# Antibody mutations at the surface of phenolic acid decarboxylase

The surface this antibody Fv covers on bacterial phenolic acid decarboxylase consists of several strands, nearby loops and the end of the chain. It mixes aromatic side chains with polar and charged ones.

Target sequence: MLNTILGARLSWHFANGWVFEPAIVGPDIVDYTLKAGPHAGRHAIQHFYYQRVAPGVETTVWYEESGALVHITWYLETQTVHRFAALPAWLAEDMTVYKGDNQDPAFIEKIKKLISQRQDYPRHILNDEGYFKVI

Starting design: VH: QITLKESGPTLVKPTQTLTLTCTVSGFSVTKYHVHWIRQPPGKALEWLGVILALGIKFYNAAFMSRLTITKDNSKNQVVLTMNNMDPVDTATYYCARENINENALDYWGQGTLVTVSS VL: DIQMTQSPSSLSASVGDRVTITCKASQDVHHFLAWYQQKPGKAPKLLIYDASNRYTGVPDRFSGSGYGTDFTFTISSLQPEDIATYFCQQMLSPPLTFGQGTKLEIK

The two are predicted to dock like this:
């Protein structure tokens, strides 16, 4: 079912006001820009693990460069998503540090320093929902 | 046959809480999104909020402090609650169904006029 | 919030005329725009979804076009039963805002 949106650009709208424009650009690749939220302007490419858990209910799960774990459940029939994400404590305290591009080596070096210098535990959990539109 | 019908009081006093129920037939509130919209007499439509098929809610920020939308899946009902009503809230209140494949409100209730006055 | 601005606010036309109404979004809404017809004392009825698609049962004299921020709704040959107020709505991002409406009258 994610194959039906392969190559399409989406708009994700979460209840906390965050807005992403992701695209599923390969069988295990998502490319996204954050359009609204404290770290708006962020761009990332992430490699996900995929599973179909039921007809029209599919999951994508990935680690981000910060060590954040993101689990998206897609409800394709209703165009909704459920997000479970575990964020490092330092990231949750100041999301603005996450504005940048994970394809930029300078940004990756910044994130590596934060990982080495800041406290990861306890993790902050996002457990929320949203909808998506196919642009 | 798809229908939506708004029910509840037509007259409330300032500061009271308005509760309106949208009863739907011909579709399940677990498969479609249901919106609340209001229209003050002679004025434009105002979007209030939506409850999605899976229960997620989005509210217009202008009303968010006093607005709640809930639903009862077994009764096929969506409920609007608006606290602290004021005469400026006098309007016809509509519920409407979102067709996800068409990105539009394809069926509307007939609406109910709610008057807020002393 | 995305603001939706309709033009004109009102217009009068003769039966058979081509009528054009515009809707401008303050931000890019892609194709997520709907047009509704509302007759006095009635709920709105959906005419056009996704900017350009006629809803089931809508006569082919009604059409829509546009993408992004600039949208046009057209009645190719006005009929007496088309007297109504017409609204656009963006369907991309909450709040899902409406235009202020265009009141259409027959001369």
């Amino acid at each position: 079912m994610l194959n039906t949106i392969l190559g399409a650009r989406l708009s994700w709208h979460f209840a906390n006001g965050w807005v992403f424009e992701p695209a599923i650009v390969g069988p295990d690749i998502v490319d996204y820009t954050l359009k609204a939220g404290p770290h708006a302007g962020r761009h990332a490419i992430q490699h996900f693990y995929y599973q179909r858990v039921a007809p029209g209910v599919e999951t994508t799960v990935w680690y981000e460069e910060s060590g954040a774990l993101v689990h998206i459940t897609w409800y394709l029939e209703t165009q909704t998503v459920h997000r479970f994400a575990a964020l490092p404590a330092w990231l949750a305290e100041d999301m603005t540090v996450y504005k940048g591009d994970n394809q930029d080596p300078a940004f990756i070096e910044k994130i590596k320093k934060l990982i080495s210098q800041r406290q990861d535990y306890p993790r902050h959990i996002l457990n929320d929902e949203g909808y998506f539109k196919v642009i | 046959q798809i229908t939506l019908k708004e029910s509840g009081p037509t007259l409330v006093k300032p500061t009271q809480t308005l509760t309106l129920t949208c009863t739907v037939s011909g579709f399940s509130v677990t498969k479609y999104h249901v919106h609340w919209i209001r229209q003050p007499p002679g004025k434009a439509l105002e979007w209030l909020g939506v409850i999605l098929a899976l229960g997620i809610k989005f509210y217009n920020a202008a009303f968010m402090s006093r607005l709640t939308i809930t639903k009862d899946n077994s009764k096929n009902q969506v409920v609007l609650t608006m606290n602290n009503m004021d005469p400026v809230d006098t309007a016809t209140y509509y519920c409407a169904r979102e067709n996800i494949n068409e990105n539009a409100l394809d069926y509307w209730g007939q609406g109910t006029l709610v008057t807020v006055s002393s | 919030d995305i603001q939706m601005t309709q033009s004109p606010s009102s217009l009068s036309a003769s039966v058979g005329d081509r009528v054009t109404i515009t809707c401008k979004a303050s931000q890019d809404v892609h194709h997520f725009l709907a047009w509704y017809q509302q007759k006095p004392g009635k709920a709105p009825k959906l005419l056009i979804y996704d900017a350009s698609n006629r809803y089931t049962g809508v006569p082919d004299r009604f059409s829509g076009s546009g993408y992004g921020t600039d949208f046009t709704f057209t009645i190719s040959s006005l009929q007496p039963e088309d007297i109504a107020t017409y609204f656009c709505q963006q369907m991309l991002s909450p709040p899902l805002t409406f235009g202020q409406g265009t009141k259409l009258e027959i001369k």

All structures and binding outcomes here are computed, and none of these antibodies has been made or measured. Numbering runs sequentially along each chain and follows no antibody scheme. Binder residues are labelled heavy or light, and all others belong to the target.

## Trial 1: light S93L

Light Ser93, in CDR-L3, only grazes target His13 and Tyr131. What does leucine do here?

Prediction: The variant is predicted to bind more weakly than the start. Leucine rests against His13, so the contacts alone do not explain the loss.

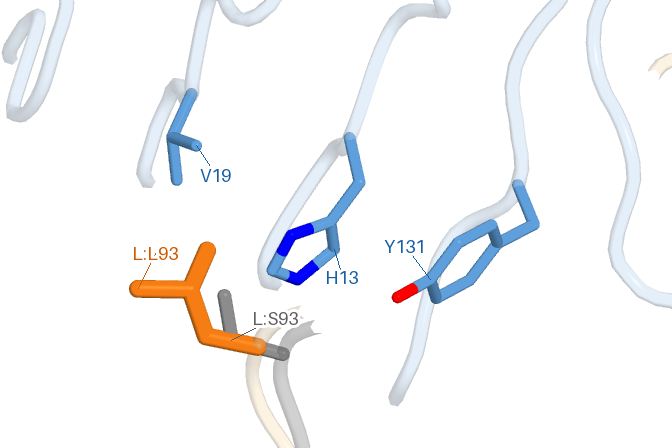
Light S93L near His13, Val19 and Tyr131, with the old side chain gray, the new one orange and target residues blue. Throughout, dashed lines are the polar contacts of just the one model drawn; the description keeps to bonds found in a majority of the models.

## Trial 2: light S93R

What if the same serine, beside His13 and Tyr131, becomes arginine?

Prediction: Weaker binding is expected again. Arginine merely brushes His13, Val19 and Tyr131, while heavy Phe58 loses its contact with His13. This spot may have little room for larger side chains.

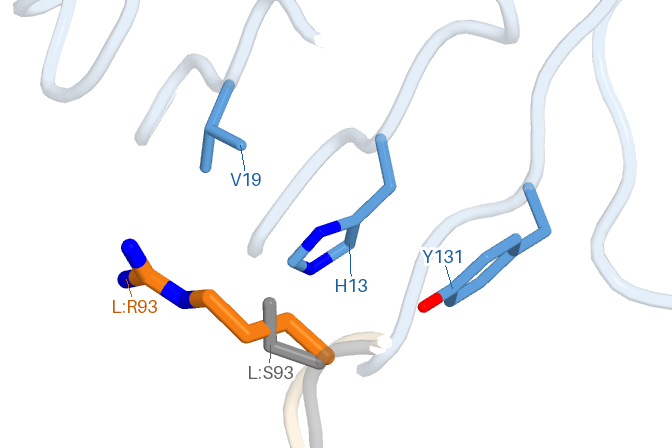
Light S93R with target His13, Val19 and Tyr131.

## Trial 3: heavy I56R

Heavy Ile56, in CDR-H2, lies against Thr80 and Glu129. How does arginine compare?

Prediction: This design is predicted to bind more weakly. Arginine leaves Thr80 and touches Glu129 without forming a salt bridge. Its length may be hard to accommodate despite the complementary charge.

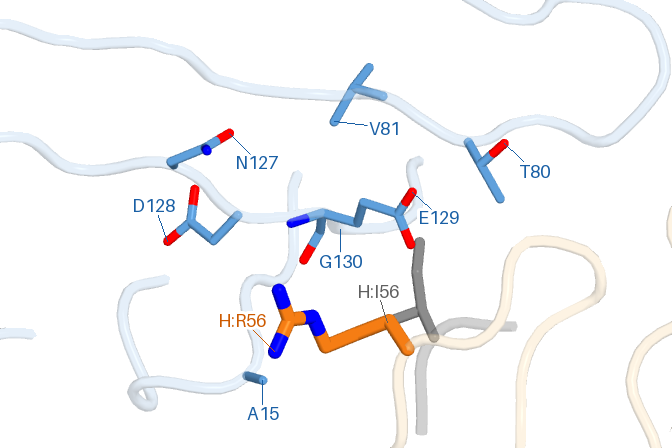
Heavy I56R among target residues including Thr80, Asp128 and Glu129.

## Trial 4: heavy F58I

Heavy Phe58, in CDR-H2, nestles against His13, Phe14, Ala15 and Tyr131. What happens with isoleucine?

Prediction: Modelled binding is far weaker, and the antibody cannot be placed reliably. A branched aliphatic group probably cannot cover the patch that the flat ring spans.

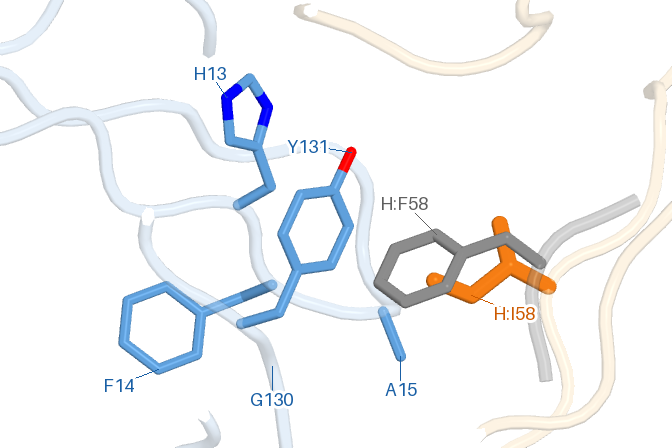
Heavy F58I beside target His13, Phe14, Ala15 and Tyr131.

## Trial 5: heavy L54K

Heavy Leu54, in CDR-H2, leans on Tyr75. Does lysine change anything?

Prediction: Predicted binding is about the same, and leucine stays. Lysine also lies against Tyr75, its hydrocarbon stem plausibly doing the same job.

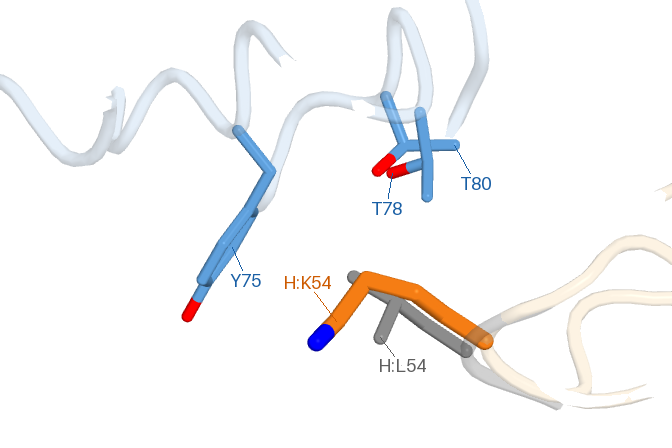
Heavy L54K with target Tyr75, Thr78 and Thr80.

## Trial 6: heavy L52K/I56V

In CDR-H2, heavy Leu52 touches Tyr131, and heavy Ile56 touches Thr80 and Glu129. What follows when they become lysine and valine?

Prediction: The pair is predicted to bind far more weakly, with no dependable model of the complex. Burying a charge beside Tyr131 could be costly, but neither mutation is tried alone.

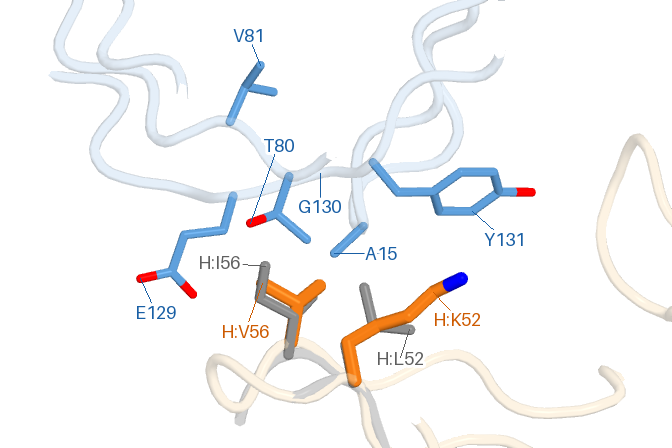
Heavy L52K/I56V laid onto the earlier design's pose, near target Thr80, Glu129 and Tyr131.

## Trial 7: heavy N103M

Heavy Asn103, in CDR-H3, hydrogen-bonds to Lys133. How does methionine fare?

Prediction: Much weaker binding is computed, and the antibody's position becomes uncertain. Methionine lacks the amide oxygen that suits a lysine partner, which may account for the drop.

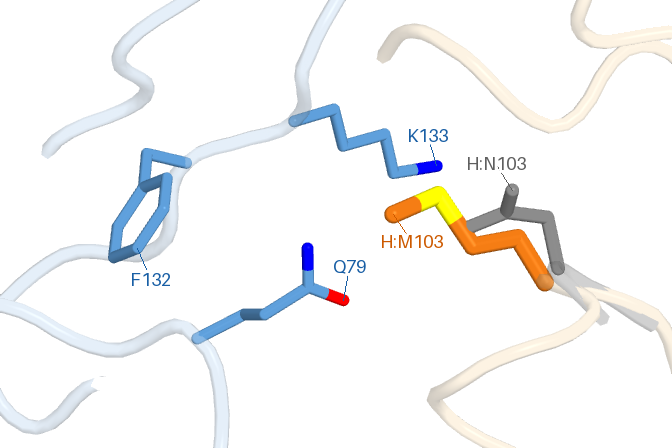
Heavy N103M near target Gln79, Phe132 and Lys133.

## Trial 8: heavy N103Q/light P94E

Heavy Asn103 bonds to Lys133, while light Pro94, in CDR-L3, sits against Tyr131. What do glutamine and glutamate do in their places?

Prediction: Together they are predicted to weaken binding greatly, leaving no trustworthy contacts to inspect. The longer amide may be misplaced, or glutamate may disturb the loop beside Tyr131. The two effects cannot be separated.

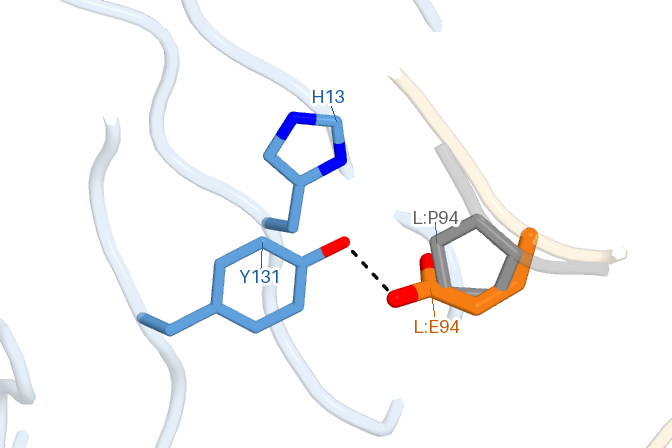
Light P94E with target His13 and Tyr131.

## Trial 9: heavy F58Y

Heavy Phe58 meets His13, Phe14, Ala15 and Tyr131. What if its ring gains a hydroxyl?

Prediction: The tyrosine variant is expected to bind more weakly. It hydrogen-bonds to the His13 backbone and keeps the other three contacts. That bond may not repay the cost of taking the hydroxyl out of water.

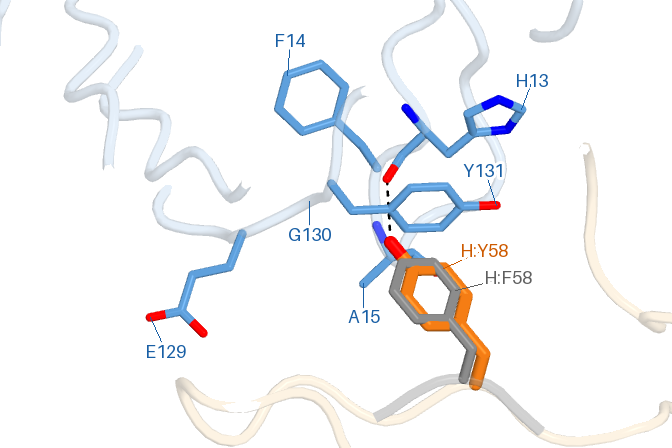
Heavy F58Y beside target His13, Phe14, Ala15 and Tyr131.

## Trial 10: heavy K31Y

Heavy Lys31, in CDR-H1, forms a salt bridge with Glu77. What is the effect of tyrosine?

Prediction: Binding is predicted to weaken. The bridge disappears, and tyrosine only skims Glu77 and Thr78. A bulky ring may fit poorly against this polar loop.

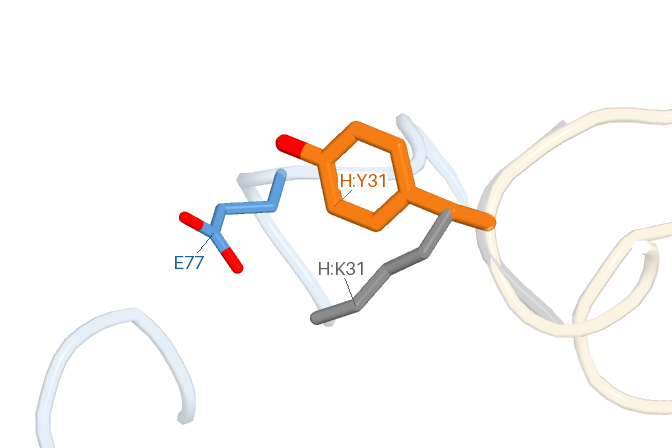
Heavy K31Y with target Glu77.

## Trial 11: heavy F58V

How does valine do in place of heavy Phe58, against His13, Phe14, Ala15 and Tyr131?

Prediction: It is predicted to bind far more weakly, and no reliable arrangement emerges. As with isoleucine, the missing aromatic surface is the likely cause.

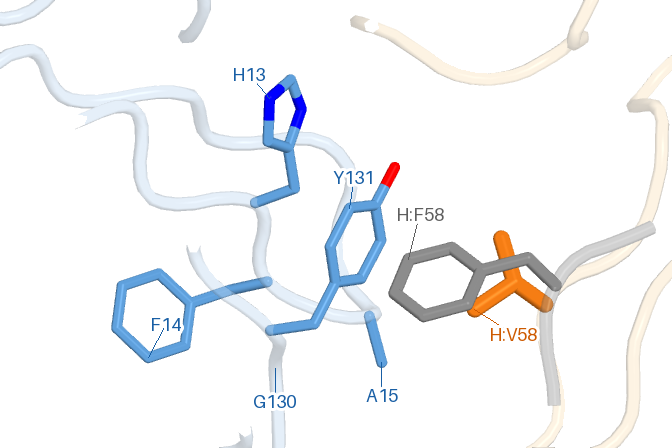
Heavy F58V near target His13, Phe14, Ala15 and Tyr131.

## Trial 12: heavy I56A

What happens when heavy Ile56, which touches Thr80 and Glu129, is trimmed to alanine?

Prediction: The variant is predicted to bind more tightly and replaces the start as the running best. Alanine gives up Thr80 but stays against Glu129, adding a backbone hydrogen bond to it. Heavy His33 also gains a hydrogen bond to the Thr78 backbone. Less bulk probably lets the loop settle closer.

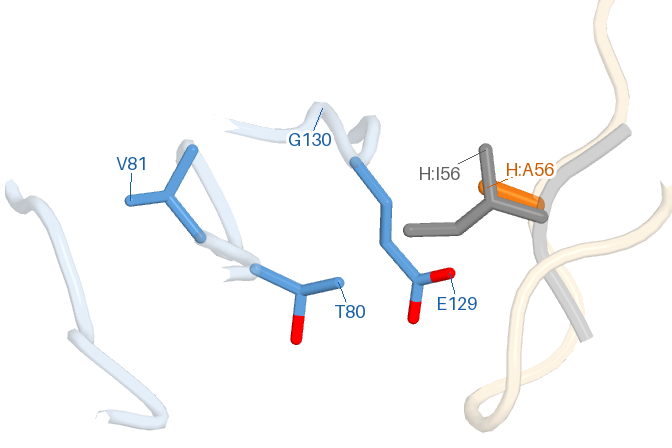
Heavy I56A with target Thr80, Val81, Glu129 and Gly130.

## Trial 13: heavy I100V

Heavy Ile100, in CDR-H3, rests on Thr78 and Gln79. How does valine, one carbon smaller, compare?

Prediction: Tighter binding is computed, so this mutation joins heavy I56A in the running best. Valine keeps both contacts. Heavy His33 now presses against Thr78 and heavy Leu52 reaches Thr80, although light Phe32 loses Val134. The shorter side chain may seat the heavy chain more snugly.

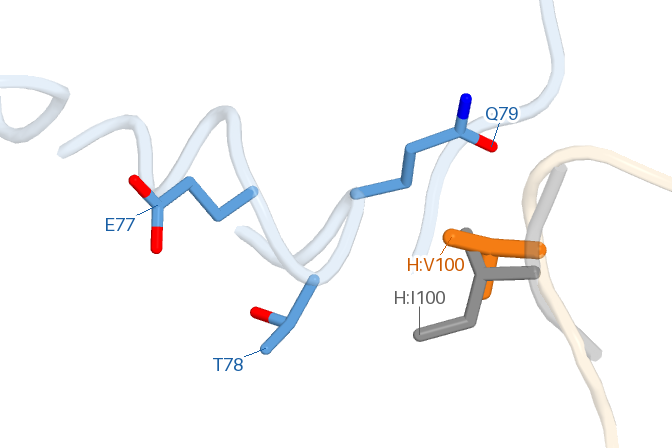
Heavy I100V beside target Glu77, Thr78 and Gln79.

## Trial 14: heavy L54R/light L96F

Heavy Leu54 contacts Tyr75, and light Leu96, in CDR-L3, hardly reaches Tyr131. What if they become arginine and phenylalanine?

Prediction: This design is predicted to bind more tightly, and both mutations are carried forward. Arginine lies against Tyr75 and hydrogen-bonds to it, phenylalanine meets Tyr131, and light Met91 gains a backbone hydrogen bond to Lys133. This trial alone cannot assign the credit.

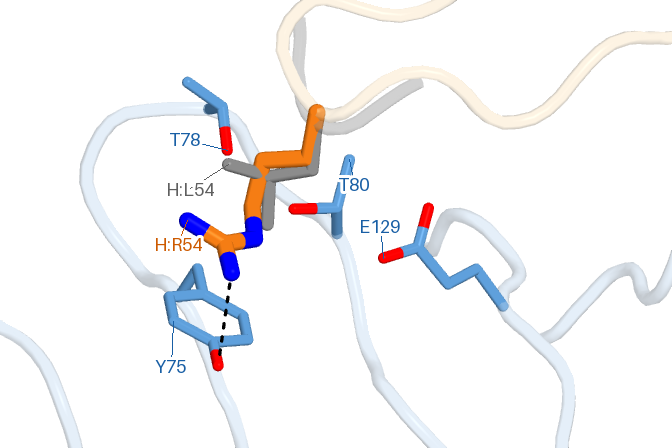
Heavy L54R with target Tyr75, Thr78, Thr80 and Glu129.

## Trial 15: light F96L

Light Phe96 now sits against Tyr131. What does returning it to leucine do?

Prediction: Modelled binding is essentially unchanged, and the running best keeps phenylalanine. Leucine makes no lasting target contact, and the light Met91 bond to Lys133 is lost. This suggests that heavy Arg54 supplies most of the preceding gain.

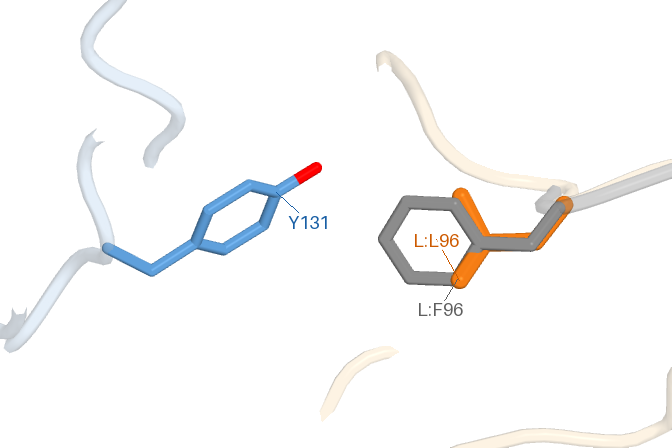
Light F96L with target Tyr131.

## Trial 16: heavy A53Q/N103L

Heavy Ala53, in CDR-H2, touches Thr78, and heavy Asn103 bonds to Lys133. How do glutamine and leucine fare there?

Prediction: Far weaker binding is expected. Glutamine hydrogen-bonds to Thr78 and Thr80, but leucine only brushes Gln79 and Lys133. Elsewhere, heavy Arg54 gains a salt bridge to Glu129, and light Ser93 and light Pro94 meet His13. Heavy Lys31 parts from Glu77, heavy Leu52 from Thr80 and light His31 from Ile135. Losing the asparagine is a plausible cause, given trial 7, though neither mutation is isolated.

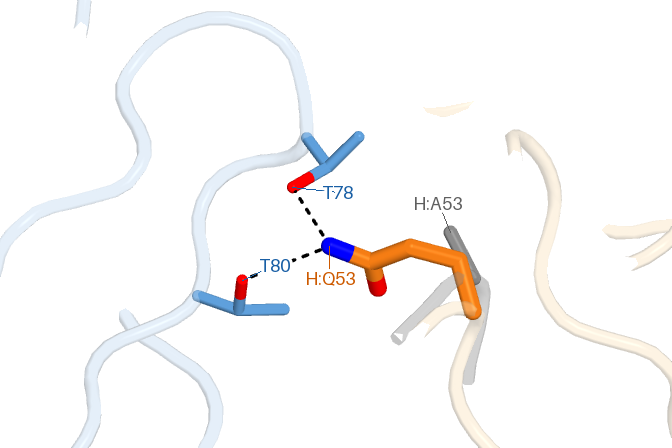
Heavy A53Q beside target Thr78 and Thr80.

## Trial 17: heavy K31T

Heavy Lys31 pairs with Glu77 in the running best. What does threonine change?

Prediction: Computed binding stays about level, and lysine is retained. Threonine only grazes Thr78, and heavy Leu52 loses Thr80. The salt bridge therefore seems dispensable, pointing to tyrosine's bulk as the trouble in trial 10.

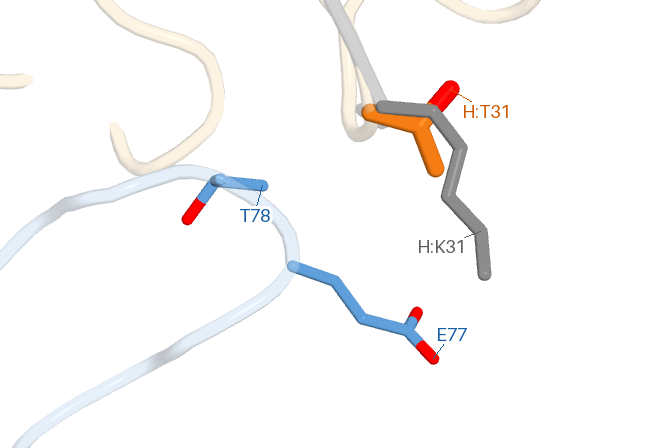
Heavy K31T near target Glu77 and Thr78.

## Which design comes out best?

The design from trial 14, carrying heavy L54R/I56A/I100V and light L96F, is predicted to bind far more tightly than the start, and its interface is modelled with confidence.

Final design: VH: QITLKESGPTLVKPTQTLTLTCTVSGFSVTKYHVHWIRQPPGKALEWLGVILARGAKFYNAAFMSRLTITKDNSKNQVVLTMNNMDPVDTATYYCARENVNENALDYWGQGTLVTVSS VL: DIQMTQSPSSLSASVGDRVTITCKASQDVHHFLAWYQQKPGKAPKLLIYDASNRYTGVPDRFSGSGYGTDFTFTISSLQPEDIATYFCQQMLSPPFTFGQGTKLEIK

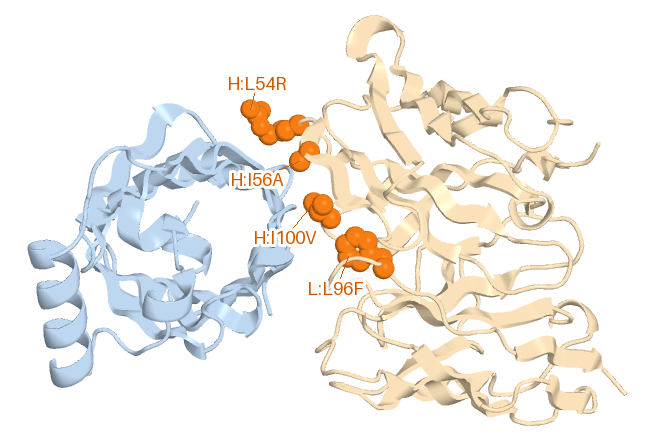
The final complex, with the target pale blue, the binder pale orange and side chains that differ from the start as orange spheres.

## What does this target want from a binder?

The predictions favor phenylalanine at heavy 58, spanning His13, Phe14, Ala15 and Tyr131, and asparagine at heavy 103, bonding to Lys133. They also favor small nonpolar side chains, alanine at heavy 56 and valine at heavy 100, and an arginine at heavy 54 that can both touch and hydrogen-bond to Tyr75.

Heavy 31 accepts lysine or threonine, and light 96 accepts leucine or phenylalanine. The salt bridge from heavy Glu98 to Lys133, the backbone bonds of light Leu92 and the CDR-L1 contacts with Ile135 persist in the final model, but those positions are never varied.

The predictions argue against aliphatic or hydroxyl-bearing replacements at heavy 58, replacing heavy Asn103, larger side chains at light 93, arginine at heavy 56 and tyrosine at heavy 31. Charges at heavy 52 or light 94, both beside Tyr131, are suspect too, though they appear only in paired mutations. Across these variants, fit seems to matter more than added hydrogen bonds.